A binder for this KOW domain-containing protein, from an unclassified member of the Acidobacteriota, had to cover exposed greasy side chains while accommodating the charged groups scattered among them. Burying hydrocarbon generally favors association, whereas burying a charge without a partner is costly. All structures and binding effects described here came from computation rather than measurement.

The target sequence was: MSESSARAPRFKVGDNVLATGPDQTYRGKQGVIVEVVDAQRDLVYRYKVRFPDDAVATFFGFELQSKEPS

The starting design, a helical minibinder of 91 residues, was: MSEEQRDAAVKVFAEGLIRIMESAGALGPGYRAVVRIRDEHARKSRAEKREDYRLLLRIAEDFVAKNPRLPPAHREFVEQIIEVMRELLAQ

This is the structural model for those sequences.
Amino acid sequence: MSESSARAPRFKVGDNVLATGPDQTYRGKQGVIVEVVDAQRDLVYRYKVRFPDDAVATFFGFELQSKEPS
Amino acid sequence: MSEEQRDAAVKVFAEGLIRIMESAGALGPGYRAVVRIRDEHARKSRAEKREDYRLLLRIAEDFVAKNPRLPPAHREFVEQIIEVMRELLAQ
Repeated sequence: MSESSARAPRFKVGDNVLATGPDQTYRGKQGVIVEVVDAQRDLVYRYKVRFPDDAVATFFGFELQSKEPS
Repeated sequence: MSEEQRDAAVKVFAEGLIRIMESAGALGPGYRAVVRIRDEHARKSRAEKREDYRLLLRIAEDFVAKNPRLPPAHREFVEQIIEVMRELLAQ
């Protein structure tokens, strides 16, 4: 439990997140995590986020912030 | 780690570093080299791929040194690049 948290992804499916950084279309928009992409045996996690317009885009964790559910 | 897995990791690391460098406004020769690594690494010879590991390591190390106030999540990602490149070069 505690040992596995060091390699756990920051976000999980269903989390509400805010897209941040200089990246184009989605900066400042909120979406929902629909997939956690574990491509390199826990080296790098990426996240697919669905936005209100039904668009889905892929982000690094450092491009997202947690958004508390309302 | 297979060569295919190494190639995929290098591409993903380069993609992330590009976004971090863009966020910091660091668009000089190091940035352009990372862009070339992202696009060309998988097609290179084993020797050329090893040079890409050295180059990516040096770029990442220099970037961290010159940007001590990186957001924590950005710095963690770049330090992971450094760690993995060092591991690959130690083999």

The binder faced the target with its first and fourth helices, which lay across the target's Val44, Phe60 and Phe62. Each variant was built on the current lead, initially the starting design, and compared with it.

The first variant was Phe13Asn + Val84Phe. The binder's Phe13 rested against the target's Val44, and Val84 grazed the target's Leu43. Computed binding went down. Asn13 only brushed Asp42 and Val44, and Phe84 found no partner. Despite new contacts from the binder's Met1 and Ala9, the Glu15 salt bridge and Gln80 hydrogen bond to the target disappeared. A small amide was probably poor cover for Val44, though either mutation could have contributed.

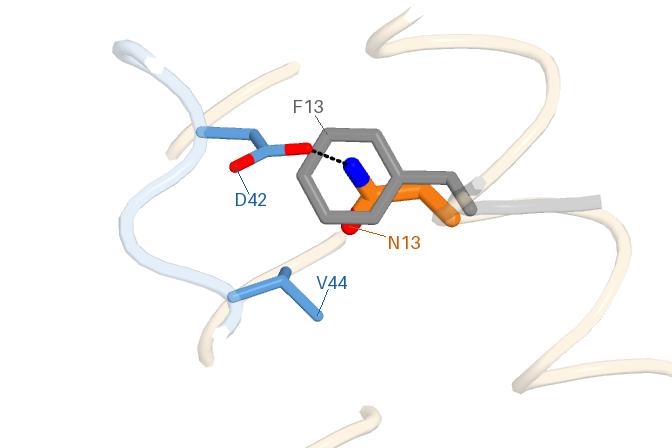
Phe13Asn beside the target's Asp42 and Val44, with the old side chain gray, the new one orange and target residues blue. Only one of the repeated predictions is pictured each time, with dashes for its possible hydrogen bonds; a bond that most other predictions lack is treated as absent in the text.

In Ala8Ser + Ala73Asp, the first alanine skimmed the target's Gln40 from helix 1, and the second met its Phe62 from helix 4. Computed binding went up, making this the current lead. Ser8 hydrogen-bonded to Gln40, while Asp73 kept the Phe62 contact and formed a salt bridge with the target's Arg10. Either polar pairing could have explained the gain.

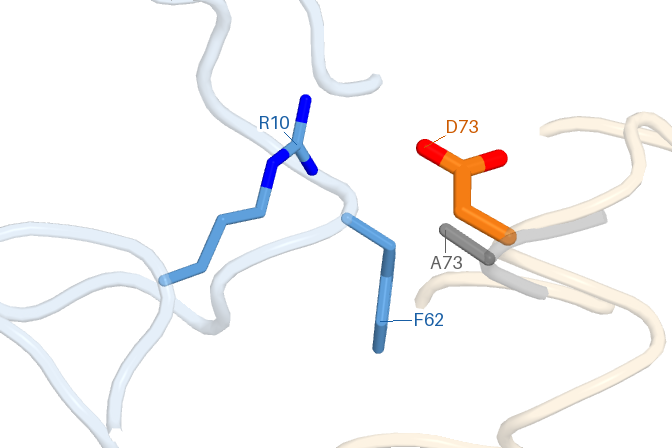
Ala73Asp with the target's Arg10 and Phe62.

Ala24Tyr + Pro68Arg altered a helix 1 residue and a loop residue, neither in lasting contact with the target. Computed binding held level, and the lead stayed. Both new side chains also remained clear of the interface.

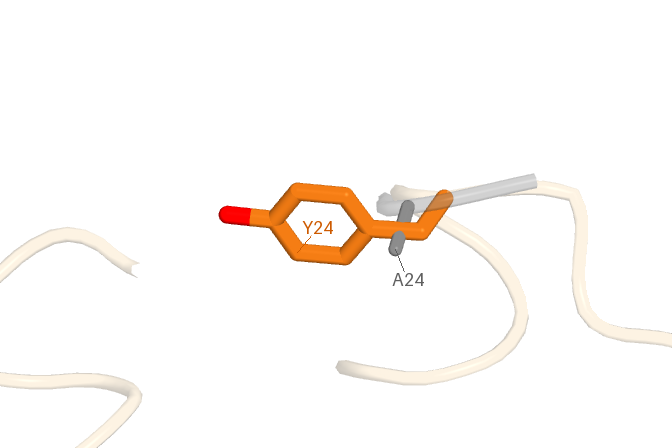
Ala24Tyr, with no target residue close enough to draw.

Gln5Glu + Arg19His came next, both in helix 1. Gln5 lightly touched the target's Arg41, while Arg19 lay against its Phe60, Phe62 and Glu63 and formed a salt bridge with that glutamate. Computed binding fell. His19 kept those neighbors but offered Glu63 only a hydrogen bond, and Glu5 still merely grazed Arg41. Losing the charge pair was a plausible cause, although the mutations were not separated.

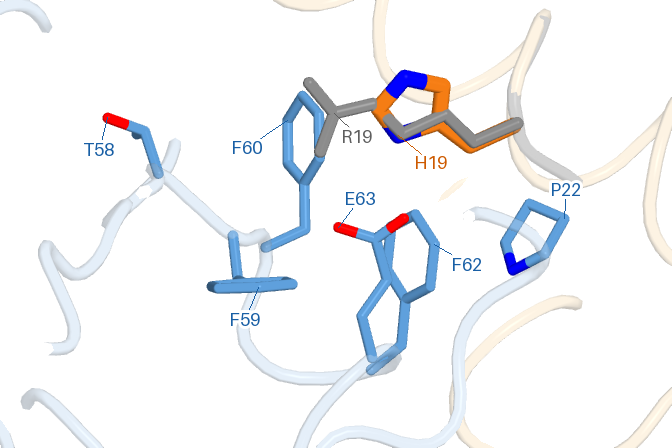
Arg19His among the target's Pro22, Phe60, Phe62 and Glu63.

Gln5Ala, on its own, shortened the side chain that brushed the target's Arg41. This lowered computed binding. Ala5 no longer reached the target, a small change that hardly explained the result, but one that left open a role for position 5 in the preceding loss.

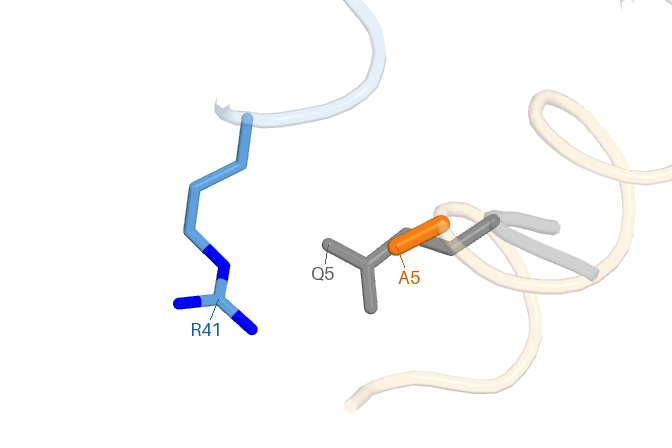
Gln5Ala near the target's Arg41.

Glu15Leu + Glu76Tyr replaced two glutamates. Glu15 paired with the target's Arg46 and leaned on its Phe60, while Glu76 in helix 4 had no regular partner. Computed binding went down. Leu15 retained Phe60 but could not form the salt bridge, and Tyr76 hydrogen-bonded to the target's Arg7. The binder's Ser8 and Val12 shifted from Gln40 to Asp42, Ala9 met Leu43, and Gln80 lost its hydrogen bond. The new contacts apparently did not repay those surrendered.

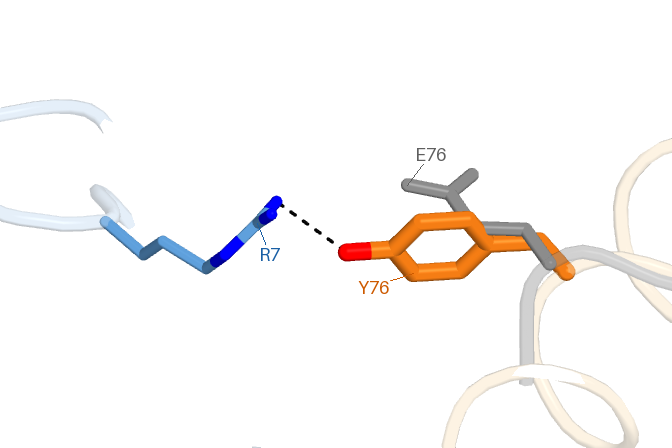
Glu76Tyr with the target's Arg7.

The next variant combined Phe13Tyr + Ala26Asp + Gln80Phe + Glu87Arg. In the current lead, Gln80 of helix 4 hydrogen-bonded to the backbone of the target's Leu43, and the other three, Phe13 now included, made no persistent contact. Computed binding rose, and all four were carried forward. Phe80 covered the target's Leu43 and Val44, Tyr13 met Asp42 and Val44 and hydrogen-bonded to the Asp42 backbone, and Arg87 paired with the target's Glu3. Asp26, in a loop, stayed away. The binder's Ala9 and Val12 also reached Asp42, while the Gln40 contacts and the Asp73 salt bridge were lost. Better burial of Leu43 and Val44 was an attractive explanation, but no single mutation could be credited.

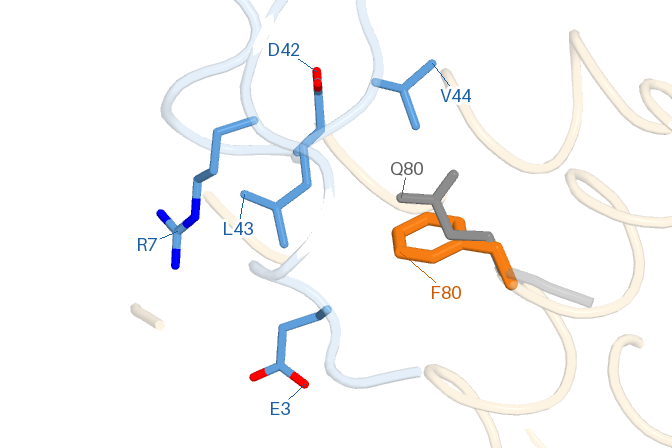
Gln80Phe with the target's Asp42, Leu43 and Val44 among its neighbors.

Gln5Arg + Val12Phe + Tyr13Met + Arg19Met reworked the face of helix 1. On the target, Gln5 now touched Arg41, Val12 sat among Asp42, Val44, Arg46 and Phe60, and Tyr13 held Asp42 and Val44. Arg19 had added Pro22 and a hydrogen bond to the Thr58 backbone to its earlier contacts. Computed binding dropped sharply. The variant could not be placed reliably on the target, so its contacts were unknown. Crowding at position 12 and loss of the arginine's polar bonds were both reasonable suspects.

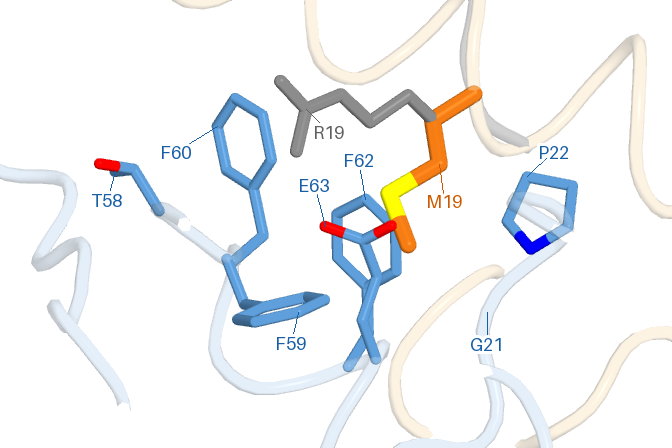
Arg19Met laid onto the earlier design's pose, near the target's Pro22, Thr58, Phe60, Phe62 and Glu63.

With Glu22Leu + Ala47Arg, the helix 1 glutamate lay against the target's Pro22, and the helix 3 alanine was off the interface. Computed binding went up, and the pair joined the lead. Leu22 kept the Pro22 contact, while Arg47 touched nothing on the target. Leucine probably suited the nonpolar proline ring better than a carboxylate did, though an indirect effect of Arg47 remained possible.

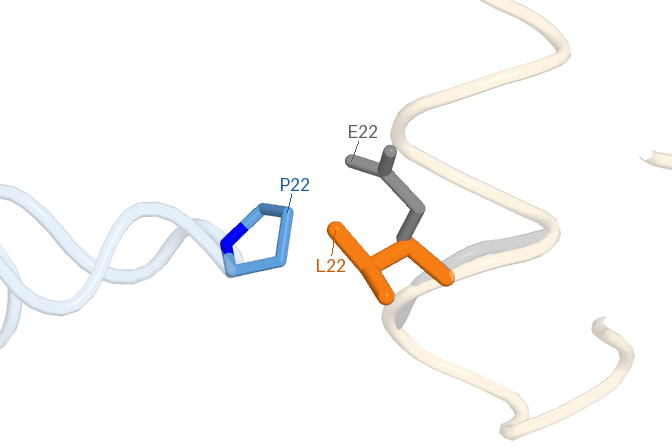
Glu22Leu against the target's Pro22.

Met1Phe + Phe77Tyr changed the binder's first residue, which grazed the target's Arg41, and a helix 4 ring seated among its Val44, Phe60 and Phe62. The result was a decline in computed binding. Phe1 drifted out of contact, and Tyr77 kept the same neighbors. An unpaired hydroxyl in these greasy surroundings may have been costly, but the contacts alone did not settle the cause.

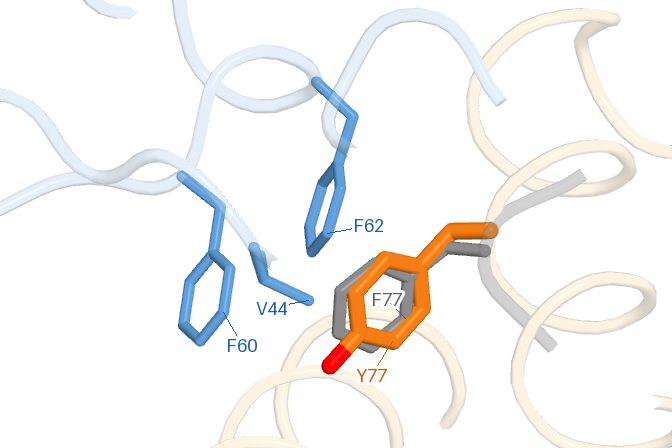
Phe77Tyr among the target's Val44, Phe60 and Phe62.

Ile81Val trimmed a helix 4 residue that did not engage the target. Computed binding was essentially unchanged, and the lead kept isoleucine. The valine made no contact either.

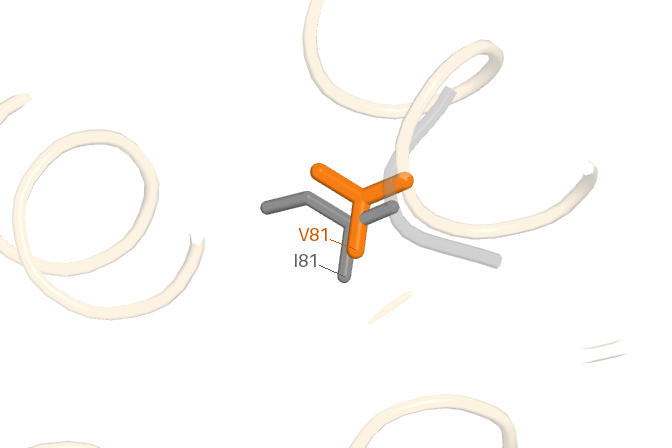
Ile81Val, with no target residue within drawing range.

In Val12Ala + Asp73Asn, the valine was nestled against the target's Asp42, Val44, Arg46 and Phe60, and the aspartate lay on its Phe62. Computed binding went down steeply. Ala12 lost Val44 and only skimmed the rest, whereas Asn73 kept Phe62 and gained a hydrogen bond to its backbone. A gap left at position 12 seemed the likelier cause, although position 73 also lost its charge.

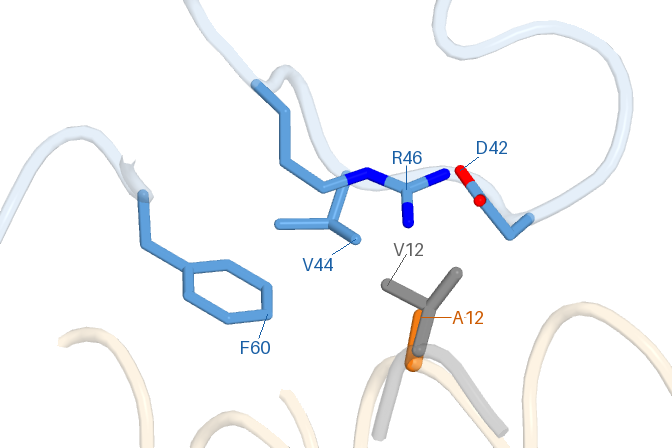
Val12Ala facing the target's Asp42, Val44, Arg46 and Phe60.

Arg43Glu reversed a charge on the binder's helix 2, away from the interface. Computed binding stayed about where it was, and the mutation was not retained. The glutamate likewise had no target partner.

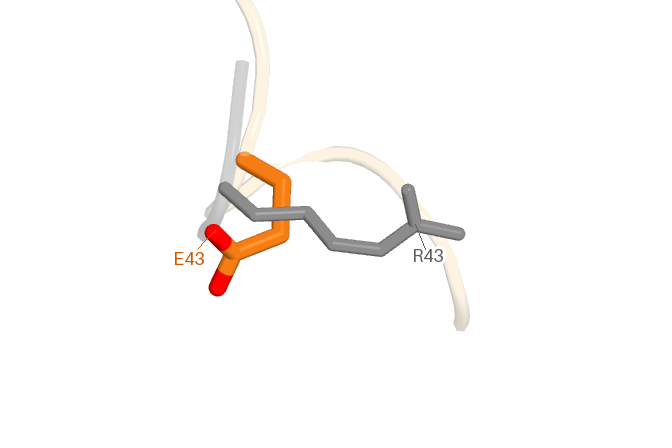
Arg43Glu, with no target residue near enough to show.

Phe77Ile + Phe80Trp exchanged both phenylalanines on the contact face of helix 4. Phe77 touched the target's Val44, Phe60 and Phe62, and Phe80 its Leu43 and Val44. A large fall in computed binding followed. Ile77 reached only Phe62, and Trp80 traded Leu43 for Asp42. The binder's Ala9 and Val12 lost Asp42, and the Tyr13 hydrogen bond moved off that residue's backbone. The patch seemed to demand the right shapes as well as hydrophobicity.

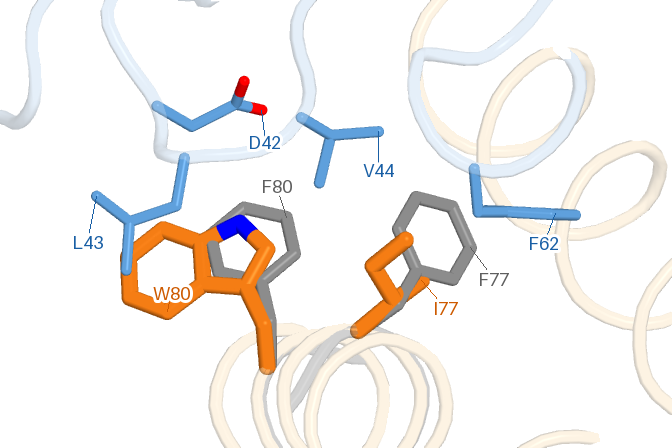
Phe80Trp and Phe77Ile, with the old binder laid onto the new pose, beside the target's Asp42, Leu43, Val44 and Phe62.

Glu40Lys flipped a helix 2 charge that had no dependable contact with the target. Computed binding showed no real change, so the lead stood. Lys40 also stayed out of reach.

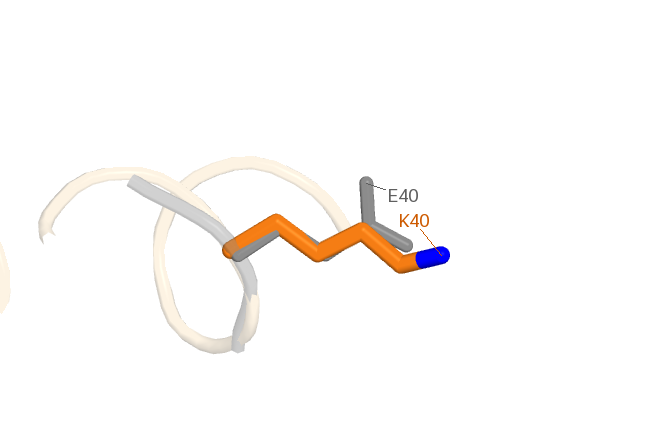
Glu40Lys, with no target residue close enough to appear.

Ile20Arg replaced the helix 1 side chain that pressed against the target's Phe62. This single mutation sent computed binding far down. No trustworthy arrangement of the complex emerged, presumably because a long, charged side chain could not substitute for compact hydrocarbon beside that ring.

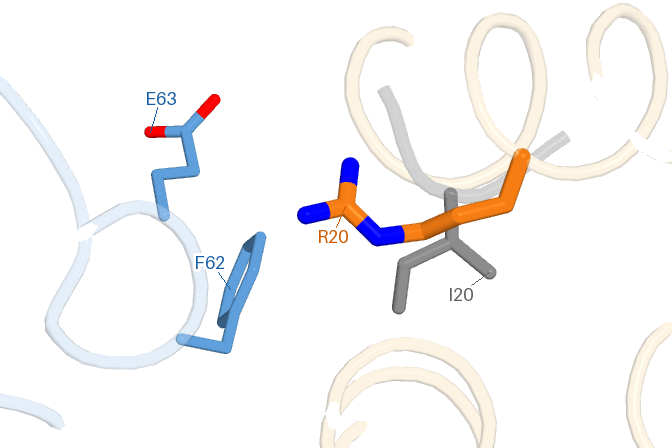
Ile20Arg near the target's Phe62 and Glu63.

Glu15Met revisited a glutamate whose only stable partner in the current lead was the target's Phe60. Computed binding decreased. Met15 still touched Phe60, but the binder's Arg19 lost its hydrogen bond to the target's Thr58 backbone. As Glu15 and Arg19 were one helical turn apart, the carboxylate may have helped orient the arginine. A preference for acid near the target's Arg46 would also have fitted both this and the leucine variant.

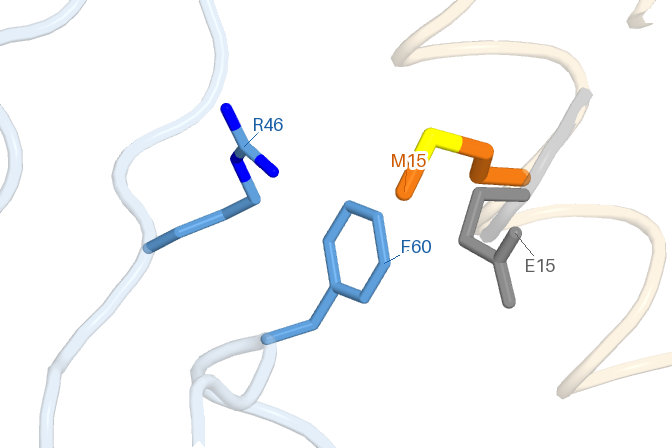
Glu15Met with the target's Arg46 and Phe60.

Tyr13Leu removed the ring that contacted the target's Asp42 and Val44 and hydrogen-bonded to the Asp42 backbone. Computed binding went up, and this became the current lead. Leu13 touched only Val44, which the binder's Val12 no longer reached, while Ser8 settled against the target's Arg41 and hydrogen-bonded to both Arg41 and Asp42. The smaller side chain perhaps let helix 1 fit this loop better while keeping Val44 covered.

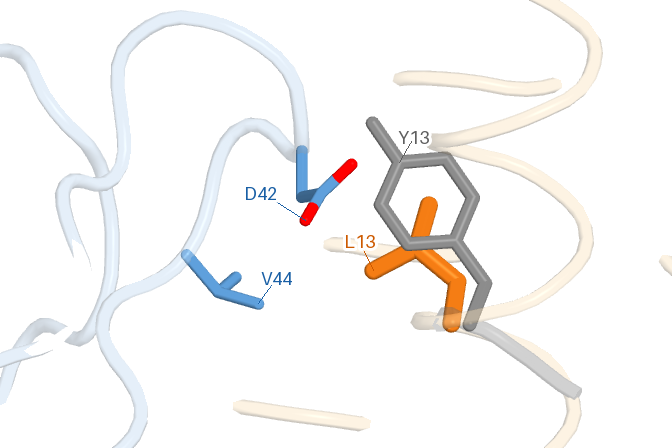
Tyr13Leu beside the target's Asp42 and Val44.

Ile20Tyr + Asp73Trp put large aromatics at two positions flanking the target's Phe62. Computed binding went down heavily. Tyr20 kept Phe62, but Trp73 left it for the target's Arg10, and Ser8 lost its hold on Arg41 and Asp42. The added bulk probably displaced the binder enough to disturb the other end of the interface.

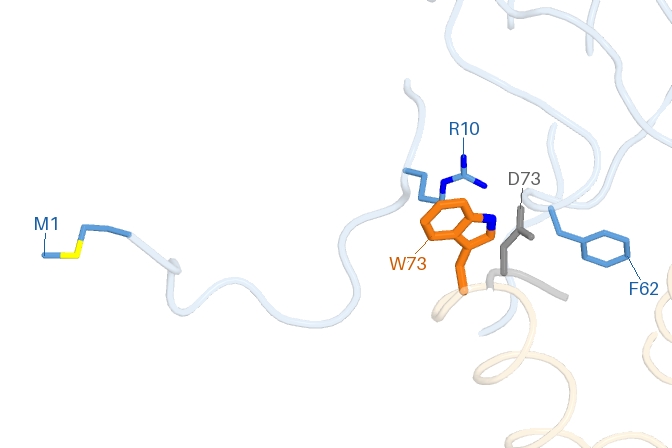
Asp73Trp near the target's Met1, Arg10 and Phe62.

The best design overall was therefore the Tyr13Leu variant, with computed binding far above that of the start and a confidently modelled interface. Relative to the start, it carried Ala8Ser + Phe13Leu + Glu22Leu + Ala26Asp + Ala47Arg + Ala73Asp + Gln80Phe + Glu87Arg.

Its sequence was: MSEEQRDSAVKVLAEGLIRIMLSAGDLGPGYRAVVRIRDEHARKSRREKREDYRLLLRIAEDFVAKNPRLPPDHREFVEFIIEVMRRLLAQ

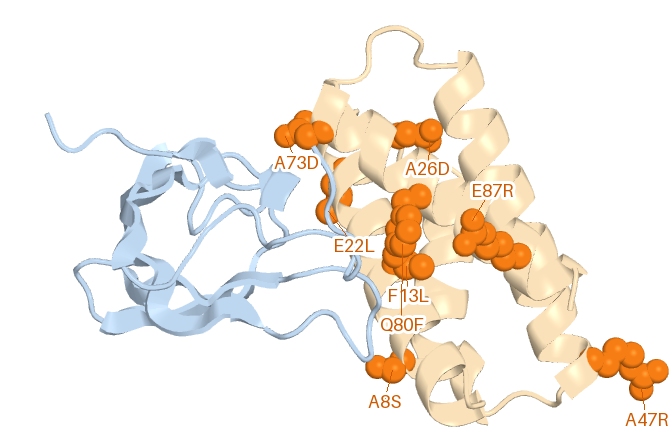
The final complex, with the target pale blue, the binder pale orange and the side chains that differ from the start shown as orange spheres.

The predictions favored close-fitting hydrophobic cover for the target's Leu43, Val44, Phe60 and Phe62, supplied by the binder's Val12, Leu13, Ile20, Phe77 and Phe80, with Leu22 against the target's Pro22. Around that core they favored Arg19 to engage the target's Glu63 and Thr58 backbone, Glu15 beside Phe60, a small hydrogen-bonding Ser8 at Arg41 and Asp42, a compact Asp73 beside Phe62, and glutamine retained at position 5. The evidence was most direct at positions 5, 13, 15 and 20, each of which was mutated alone. The changes to avoid were a charge at position 20 or a hydrophobic replacement for Glu15 and, less certainly, resizing Val12, giving up Arg19, reshaping Phe77 and Phe80, or crowding the target's Phe62 with large rings. Mutations confined to positions away from the interface made little predicted difference.